Side-chain changes in a nanobody designed against a cyclophilin-like protein

The target is a cyclophilin-like domain-containing protein from Alteromonadales, possibly just one domain of it. The site lies mostly on strands, with some loops, and mixes aromatic, aliphatic and charged side chains. All structures and binding outcomes here are computed, not measured.

Target sequence: MLVIQVGEHTLTADFADNSSAAALQQKLQQGPVTIDMRDYGGMEKVGDLGFTLPRNDEQMDTEAGDIILYLGKAFVIYYDHNSWSLTRLARVNNVSAAEMKRILTGQQLSVTLSLAE

Starting nanobody: QVQLVESGGGSVQAGGSLRLSCAASGSTISDYAMAWFRQAPGKGREGVAVIGSNTLYGDAVKGRFTISQDNAKNTLYLQMNSLKPEDTAMYYCAAALYILSKSHFYNPAFWDYWGQGTQVTVSS

A model of the two together, with the target as the first chain:
């Protein structure tokens, strides 16, 4: 299970069943990863992952809680709806869409990725 | 920083074809979403085509223009077929790290790097 620490908030997410998510899980077995993220288009937070993962781009409709890889290098957390060709990494399972939007809207954040114990 | 230089513009009669090139240096274009924009006299910049996680065309050029890239040559292309006088514009190459939606594509403010442009003129 993916753990995403956002300030005082802890998000948990189920990994997607694809090679991109598997590669992220492998990286996180080596230790936590911290990403500086910013609000980009009013629907998502985005930041540089710091390494390249395999791409599995598919046309999809996102919703709050979708965890996305963009161009193999960018880590994206959606807190609203979008329609684009993207790679799914995980799905947040412990917060509502309204809480996701409140937690993620309007500020730059340091986000820490890790694996659940 | 990435530098972008367009070429291949010129004058052509309606129904003709042109291929635009955008040579990139300073960074690898596969790390970016890449696009062509155009600006006709007295108008704002208009998104023509984007290539990245998705490939998308503006409605006015769909079916006539094809965007492509050659990563080995670090070059973006726009093949323009069945040209019309309304295609007359300055054409710009653009690059951005994050184009995460259709609305980002159409908004020039989301594009970080721009070429100087190449003129395309289509006569009757």
């Amino acid at each position: 299970m993916l753990v995403i620490q956002v300030g005082e908030h802890t998000l948990t997410a189920d990994f997607a069943d694809n090679s991109s998510a598997a590669a992220l899980q492998q990286k996180l077995q080596q230790g936590p990863v911290t990403i500086d993220m910013r609000d980009y288009g009013g629907m998502e937070k985005v930041g540089d992952l710091g390494f390249t993962l395999p791409r599995n781009d598919e046309q999809m409709d996102t919703e709050a809680g979708d965890i996305i890889l963009y161009l193999g290098k960018a880590f994206v957390i959606y807190y609203d709806h979008n329609s684009w060709s993207l790679t799914r990494l995980a799905r947040v399972n412990n917060v509502s869409a309204a809480e996701m939007k409140r937690i993620l809207t309007g500020q730059q954040l340091s986000v820490t990725l890790s694996l659940a114990e | 920083q990435v530098q972008l230089v367009e070429s291949g513009g010129g004058s052509v009669q309606a129904g003709g074809s042109l291929r635009l090139s955008c040579a990139a240096s300073g960074s690898t274009i596969s790390d970016y979403a890449m696009a062509w924009f155009r600006q006709a006299p007295g108008k704002g910049r208009e998104g023509v085509a984007v290539i990245g996680s998705n490939t998308l065309y503006g409605d006015a050029v769909k079916g006539r223009f094809t965007i492509s890239q050659d990563n080995a040559k670090n070059t973006l292309y726009l093949q323009m077929n069945s040209l019309k006088p309304e295609d007359t514009a300055m054409y710009y190459c653009a690059a951005a790290l994050y184009i995460l939606s259709k609305s980002h594509f159409y908004n020039p403010a989301f594009w970080d790097y721009w070429g100087q442009g190449t003129q395309v003129t289509v006569s009757s």

Numbering is sequential along each chain and follows no antibody scheme. Each mutant is made from, and compared with, the running best, initially the starting nanobody.

(1) K102E, in the binder's CDR3, leaves predicted binding about the same. Lysine and glutamate both lie against target W84, which suggests that this contact depends little on charge. The change is not kept.

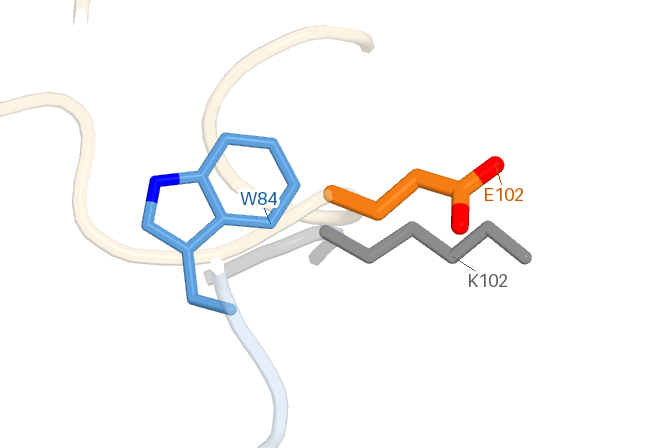
K102E beside target W84, with the old side chain gray, the new one orange and target residues blue. These views use one predicted model apiece and draw its polar contacts as dashes; some don't hold up in repeat predictions, and the text doesn't count them.

(2) F110T, in CDR3, is comparable by the score and is set aside. Phenylalanine rests on target Y40 and G41, whereas threonine makes no lasting contact, so the ring appears dispensable.

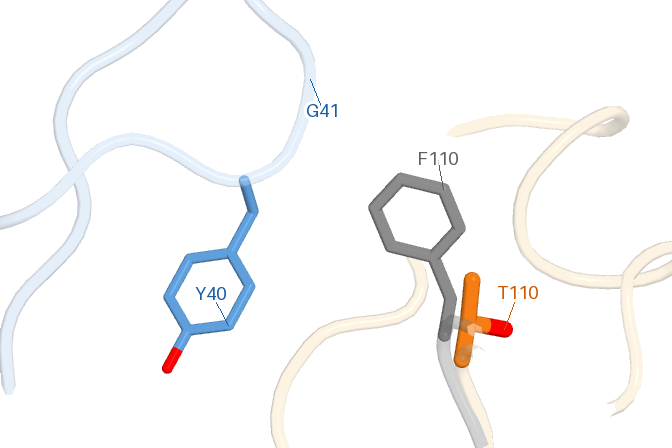
F110T with target Y40 and G41.

(3) With H104E in CDR3, predicted binding is stronger, and this mutant becomes the running best. Glutamate keeps histidine's packing against target Y40 but brings a like charge near target E44, normally a penalty. Elsewhere, binder N54 gains a hydrogen bond to target W84. That may contribute, but the local contacts do not explain the gain.

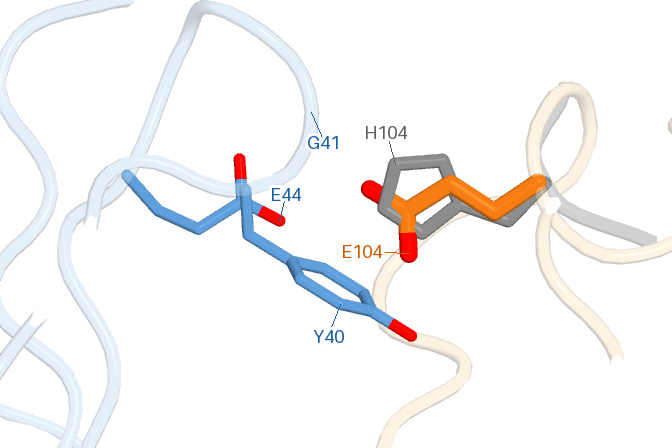
H104E with target Y40, G41 and E44.

(4) E104Y and F110Y, both in CDR3, together score about level with the running best and are not kept. Both tyrosines touch target Y40. Binder Y104 also removes the like-charge pairing and hydrogen-bonds to target E44 and the G41 backbone, yet this apparently better chemistry brings the pair no net gain.

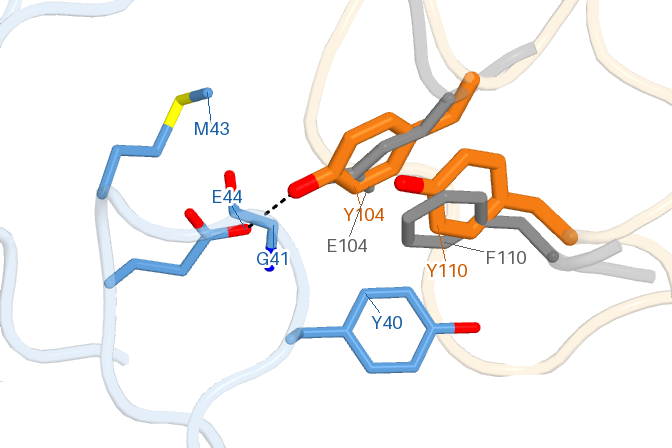
E104Y and F110Y with target Y40, G41, M43 and E44.

(5) D31F in CDR1 and S53Y in CDR2 make predicted binding far weaker. In the running best, D31 forms a salt bridge with target K73, while S53 fits against target Y70 and hydrogen-bonds to W84 and S85. The mutant cannot be placed reliably on the target. Loss of the charge pair or crowding by tyrosine could be responsible.

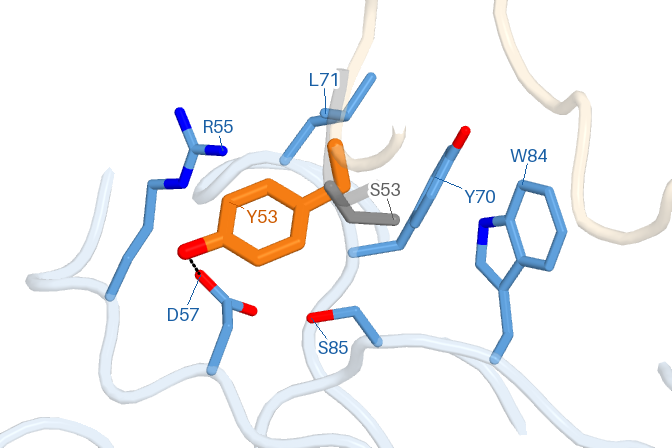
S53Y with target R55, D57, Y70, L71, W84 and S85.

(6) F110W, in CDR3, is inferior by the score. Tryptophan still covers target Y40 and G41, and binder Y98 gains contact with target Y70, but binder L100 loses its backbone hydrogen bond to target Y78. The larger ring may disturb how the rest of the loop sits.

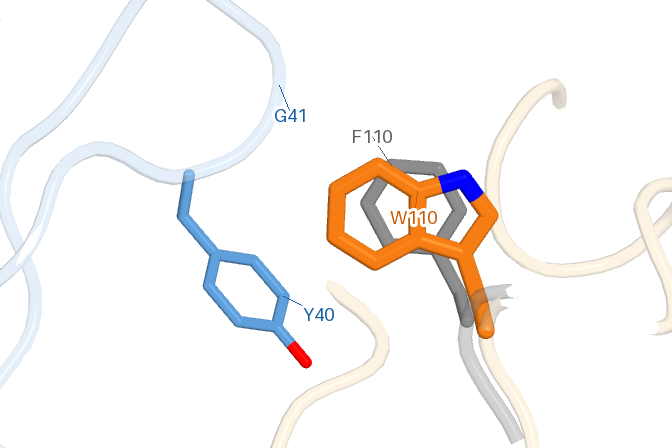
F110W with target Y40 and G41.

(7) For Y98R with I99L, in CDR3, predicted binding is far weaker. Binder Y98 had packed against target Y40, V46 and A74, with its backbone bonded to Y40, and the backbone of binder I99 had bonded to target Y70 and W84. No trustworthy complex emerges for the mutant. Arginine plausibly suits this largely nonpolar patch poorly, though the two changes are not separated.

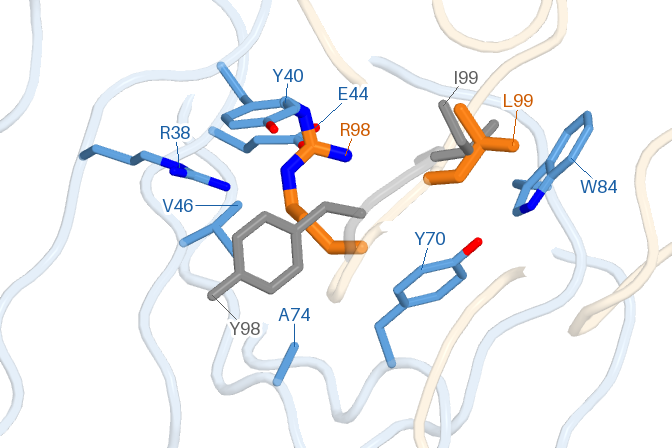
Y98R and I99L with target Y40, V46, Y70, A74, W84 and nearby residues.

(8) N54A in CDR2 with K102E in CDR3 is superior by the score, and both changes enter the running best. Alanine stays against target W84 but gives up asparagine's hydrogen bonds to W84 and the S85 backbone. Binder S53 also loses its bond to W84, while E102 packs there as lysine did. These contacts do not account for the gain. K102E alone was neutral in an earlier background, which hints at a role for alanine without isolating it.

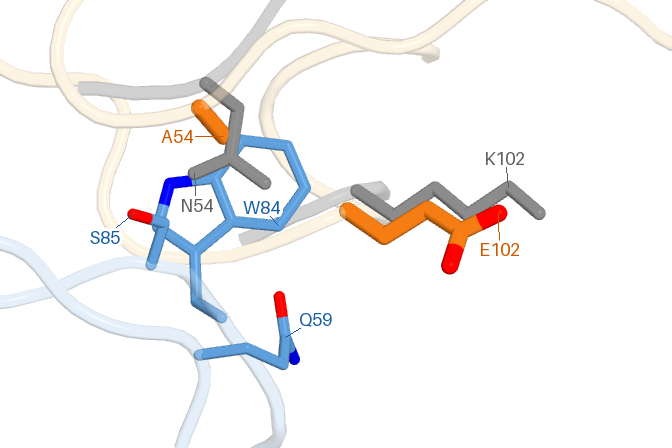
N54A and K102E with target Q59, W84 and S85.

(9) P108V, in CDR3, has little effect on predicted binding and is not retained. Neither proline nor valine makes steady contact with the target, consistent with a position outside the interface.

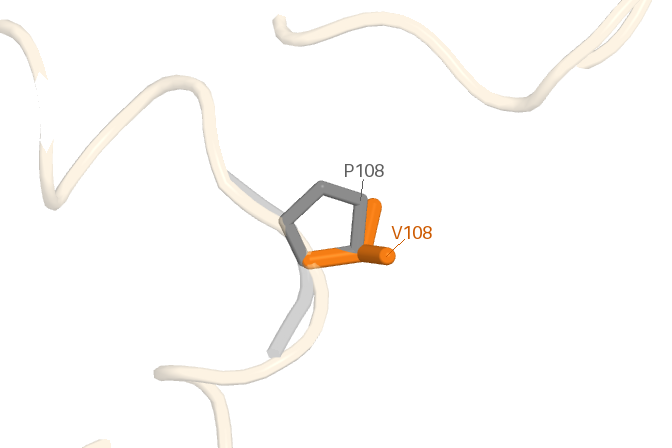
P108V, with no target residue near enough to draw.

(10) S103K, in CDR3, gives weaker predicted binding. Serine and lysine each only graze target M43, so the contacts leave the loss unexplained.

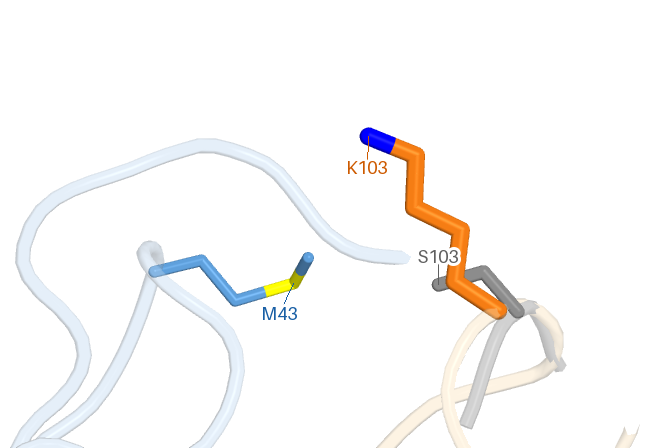
S103K with target M43.

(11) The CDR3 pair L100H and S101I is far inferior by the score. Leucine had nestled among target E44, V46, Y70 and V76, with backbone hydrogen bonds to Y78 and N82. Histidine instead lies against target Y40, M43, E44 and N82, gaining a hydrogen bond to E44 but losing the one to Y78. Isoleucine drops serine's contact with target M43. CDR1 gains contacts, while CDR2 loses those with target R55 and Y70 and a bond to S85. Vacating the hydrophobic patch is a likely cost, although S101I may share the blame.

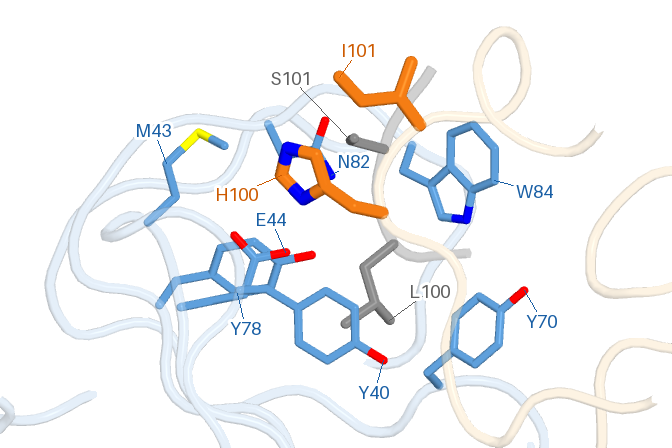
L100H and S101I with target Y40, M43, E44, Y70, Y78, N82 and W84.

(12) Combining Y98R and E104D in CDR3 makes predicted binding far weaker. The replaced residues both leaned on target Y40, and the mutant's placement is too uncertain to assign new contacts. The change shared with mutant 7 casts suspicion on Y98R, but it is not tested alone.

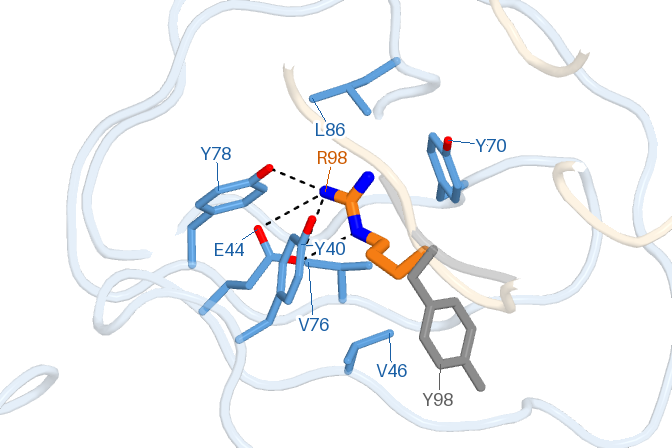
Y98R with target Y40, E44, V46, Y70, V76, Y78 and L86.

(13) A33I, in CDR1, is far inferior by the score. Alanine only brushes target Y70 and L71, yet isoleucine leaves no dependable bound arrangement. There may simply be no room here for a larger, branched side chain.

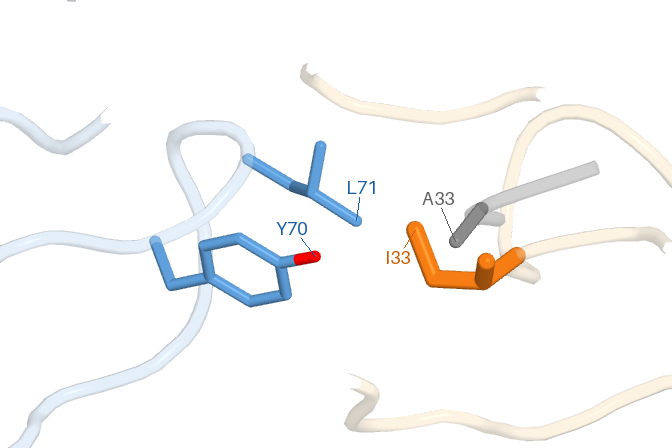
A33I with target Y70 and L71.

(14) With L100Y and F105Q in CDR3, predicted binding is far weaker. Tyrosine leaves leucine's hydrophobic patch for target Y40, G41 and M43, and the backbone bond to target Y78 disappears. Glutamine loses phenylalanine's faint contact with target W84. The binder shifts, reaching target T52 and D48 while shedding the same CDR2 contacts as mutant 11. The resemblance suggests that position 100 helps seat the whole nanobody, though neither mutant isolates it.

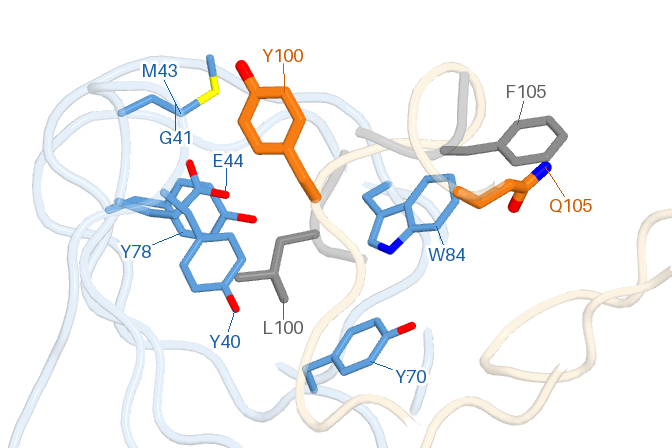
L100Y and F105Q with target Y40, G41, M43, E44, Y70, Y78 and W84.

(15) Y32W, in CDR1, leaves predicted binding essentially unchanged and is not kept. Either ring merely skims target L71, so the extra bulk finds no new partner.

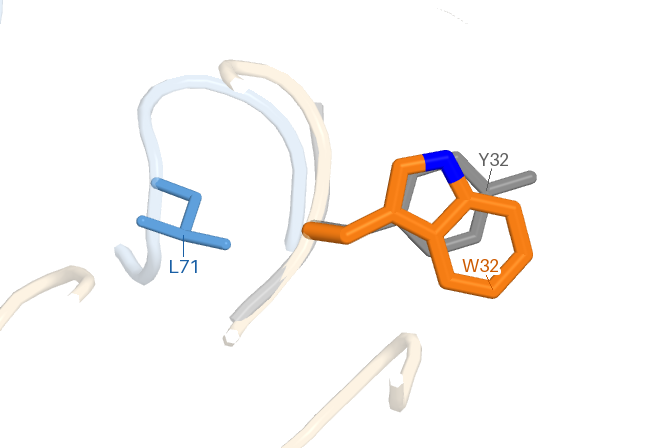
Y32W with target L71.

(16) L97K and S103K, in CDR3, give stronger predicted binding, and both are kept. Leucine had only glancing contact with target Y70, L71 and K73, whereas K97 forms a salt bridge with target D48. Binder Y98 also gains a hydrogen bond to D48, and K103 has no steady partner. Because S103K alone was inferior in the same background, the credit goes to L97K, probably through these new interactions with D48.

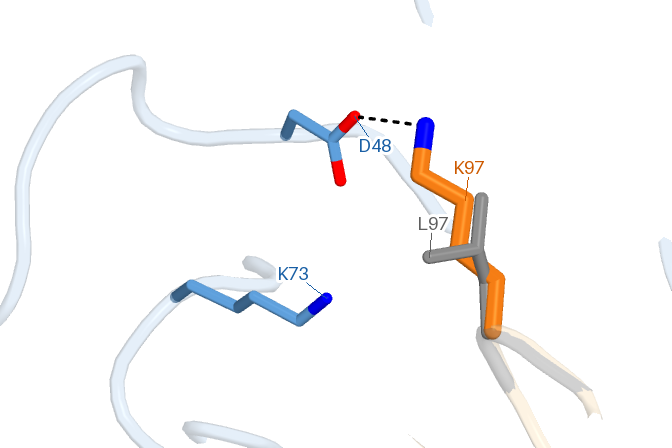
L97K with target D48 and K73.

Mutant 16 is the overall best. It carries N54A, L97K, K102E, S103K and H104E, its interface is modelled with confidence, and its predicted binding is far stronger than that of the starting nanobody.

Final sequence: QVQLVESGGGSVQAGGSLRLSCAASGSTISDYAMAWFRQAPGKGREGVAVIGSATLYGDAVKGRFTISQDNAKNTLYLQMNSLKPEDTAMYYCAAAKYILSEKEFYNPAFWDYWGQGTQVTVSS

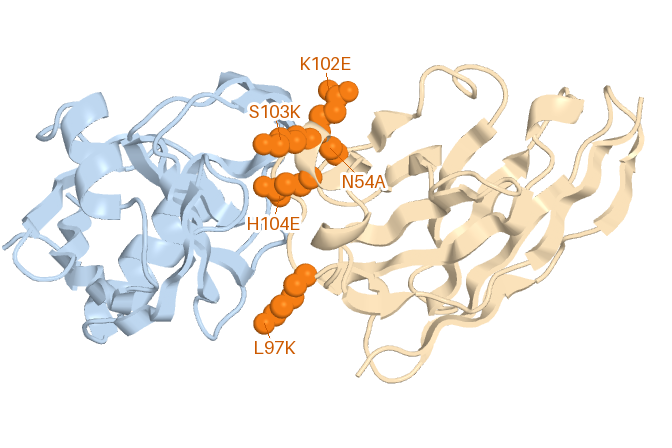
The final complex, with the target pale blue, the binder pale orange and side chains that differ from the start as orange spheres.

Against this target, the predictions favor an interface built around binder positions 97 to 100. Lysine at 97 pairs with target D48, tyrosine at 98 covers target Y40, V46 and A74, and leucine at 100 fits against target V46, Y70 and V76. Backbone hydrogen bonds from 98 to 100 secure this stretch. In CDR2, the favored design has small residues, serine at 53 and alanine at 54, beside target Y70, W84 and S85. Glutamate is favored over histidine at 104 for unclear reasons, while binder positions 32, 102 and 108 tolerate the alternatives tried.

The predictions disfavor isoleucine at 33, tryptophan at 110 and lysine at 103 on its own. On the evidence of paired changes only, they also argue against arginine at 98, histidine or tyrosine at 100, and aromatic rings at 31 and 53 together.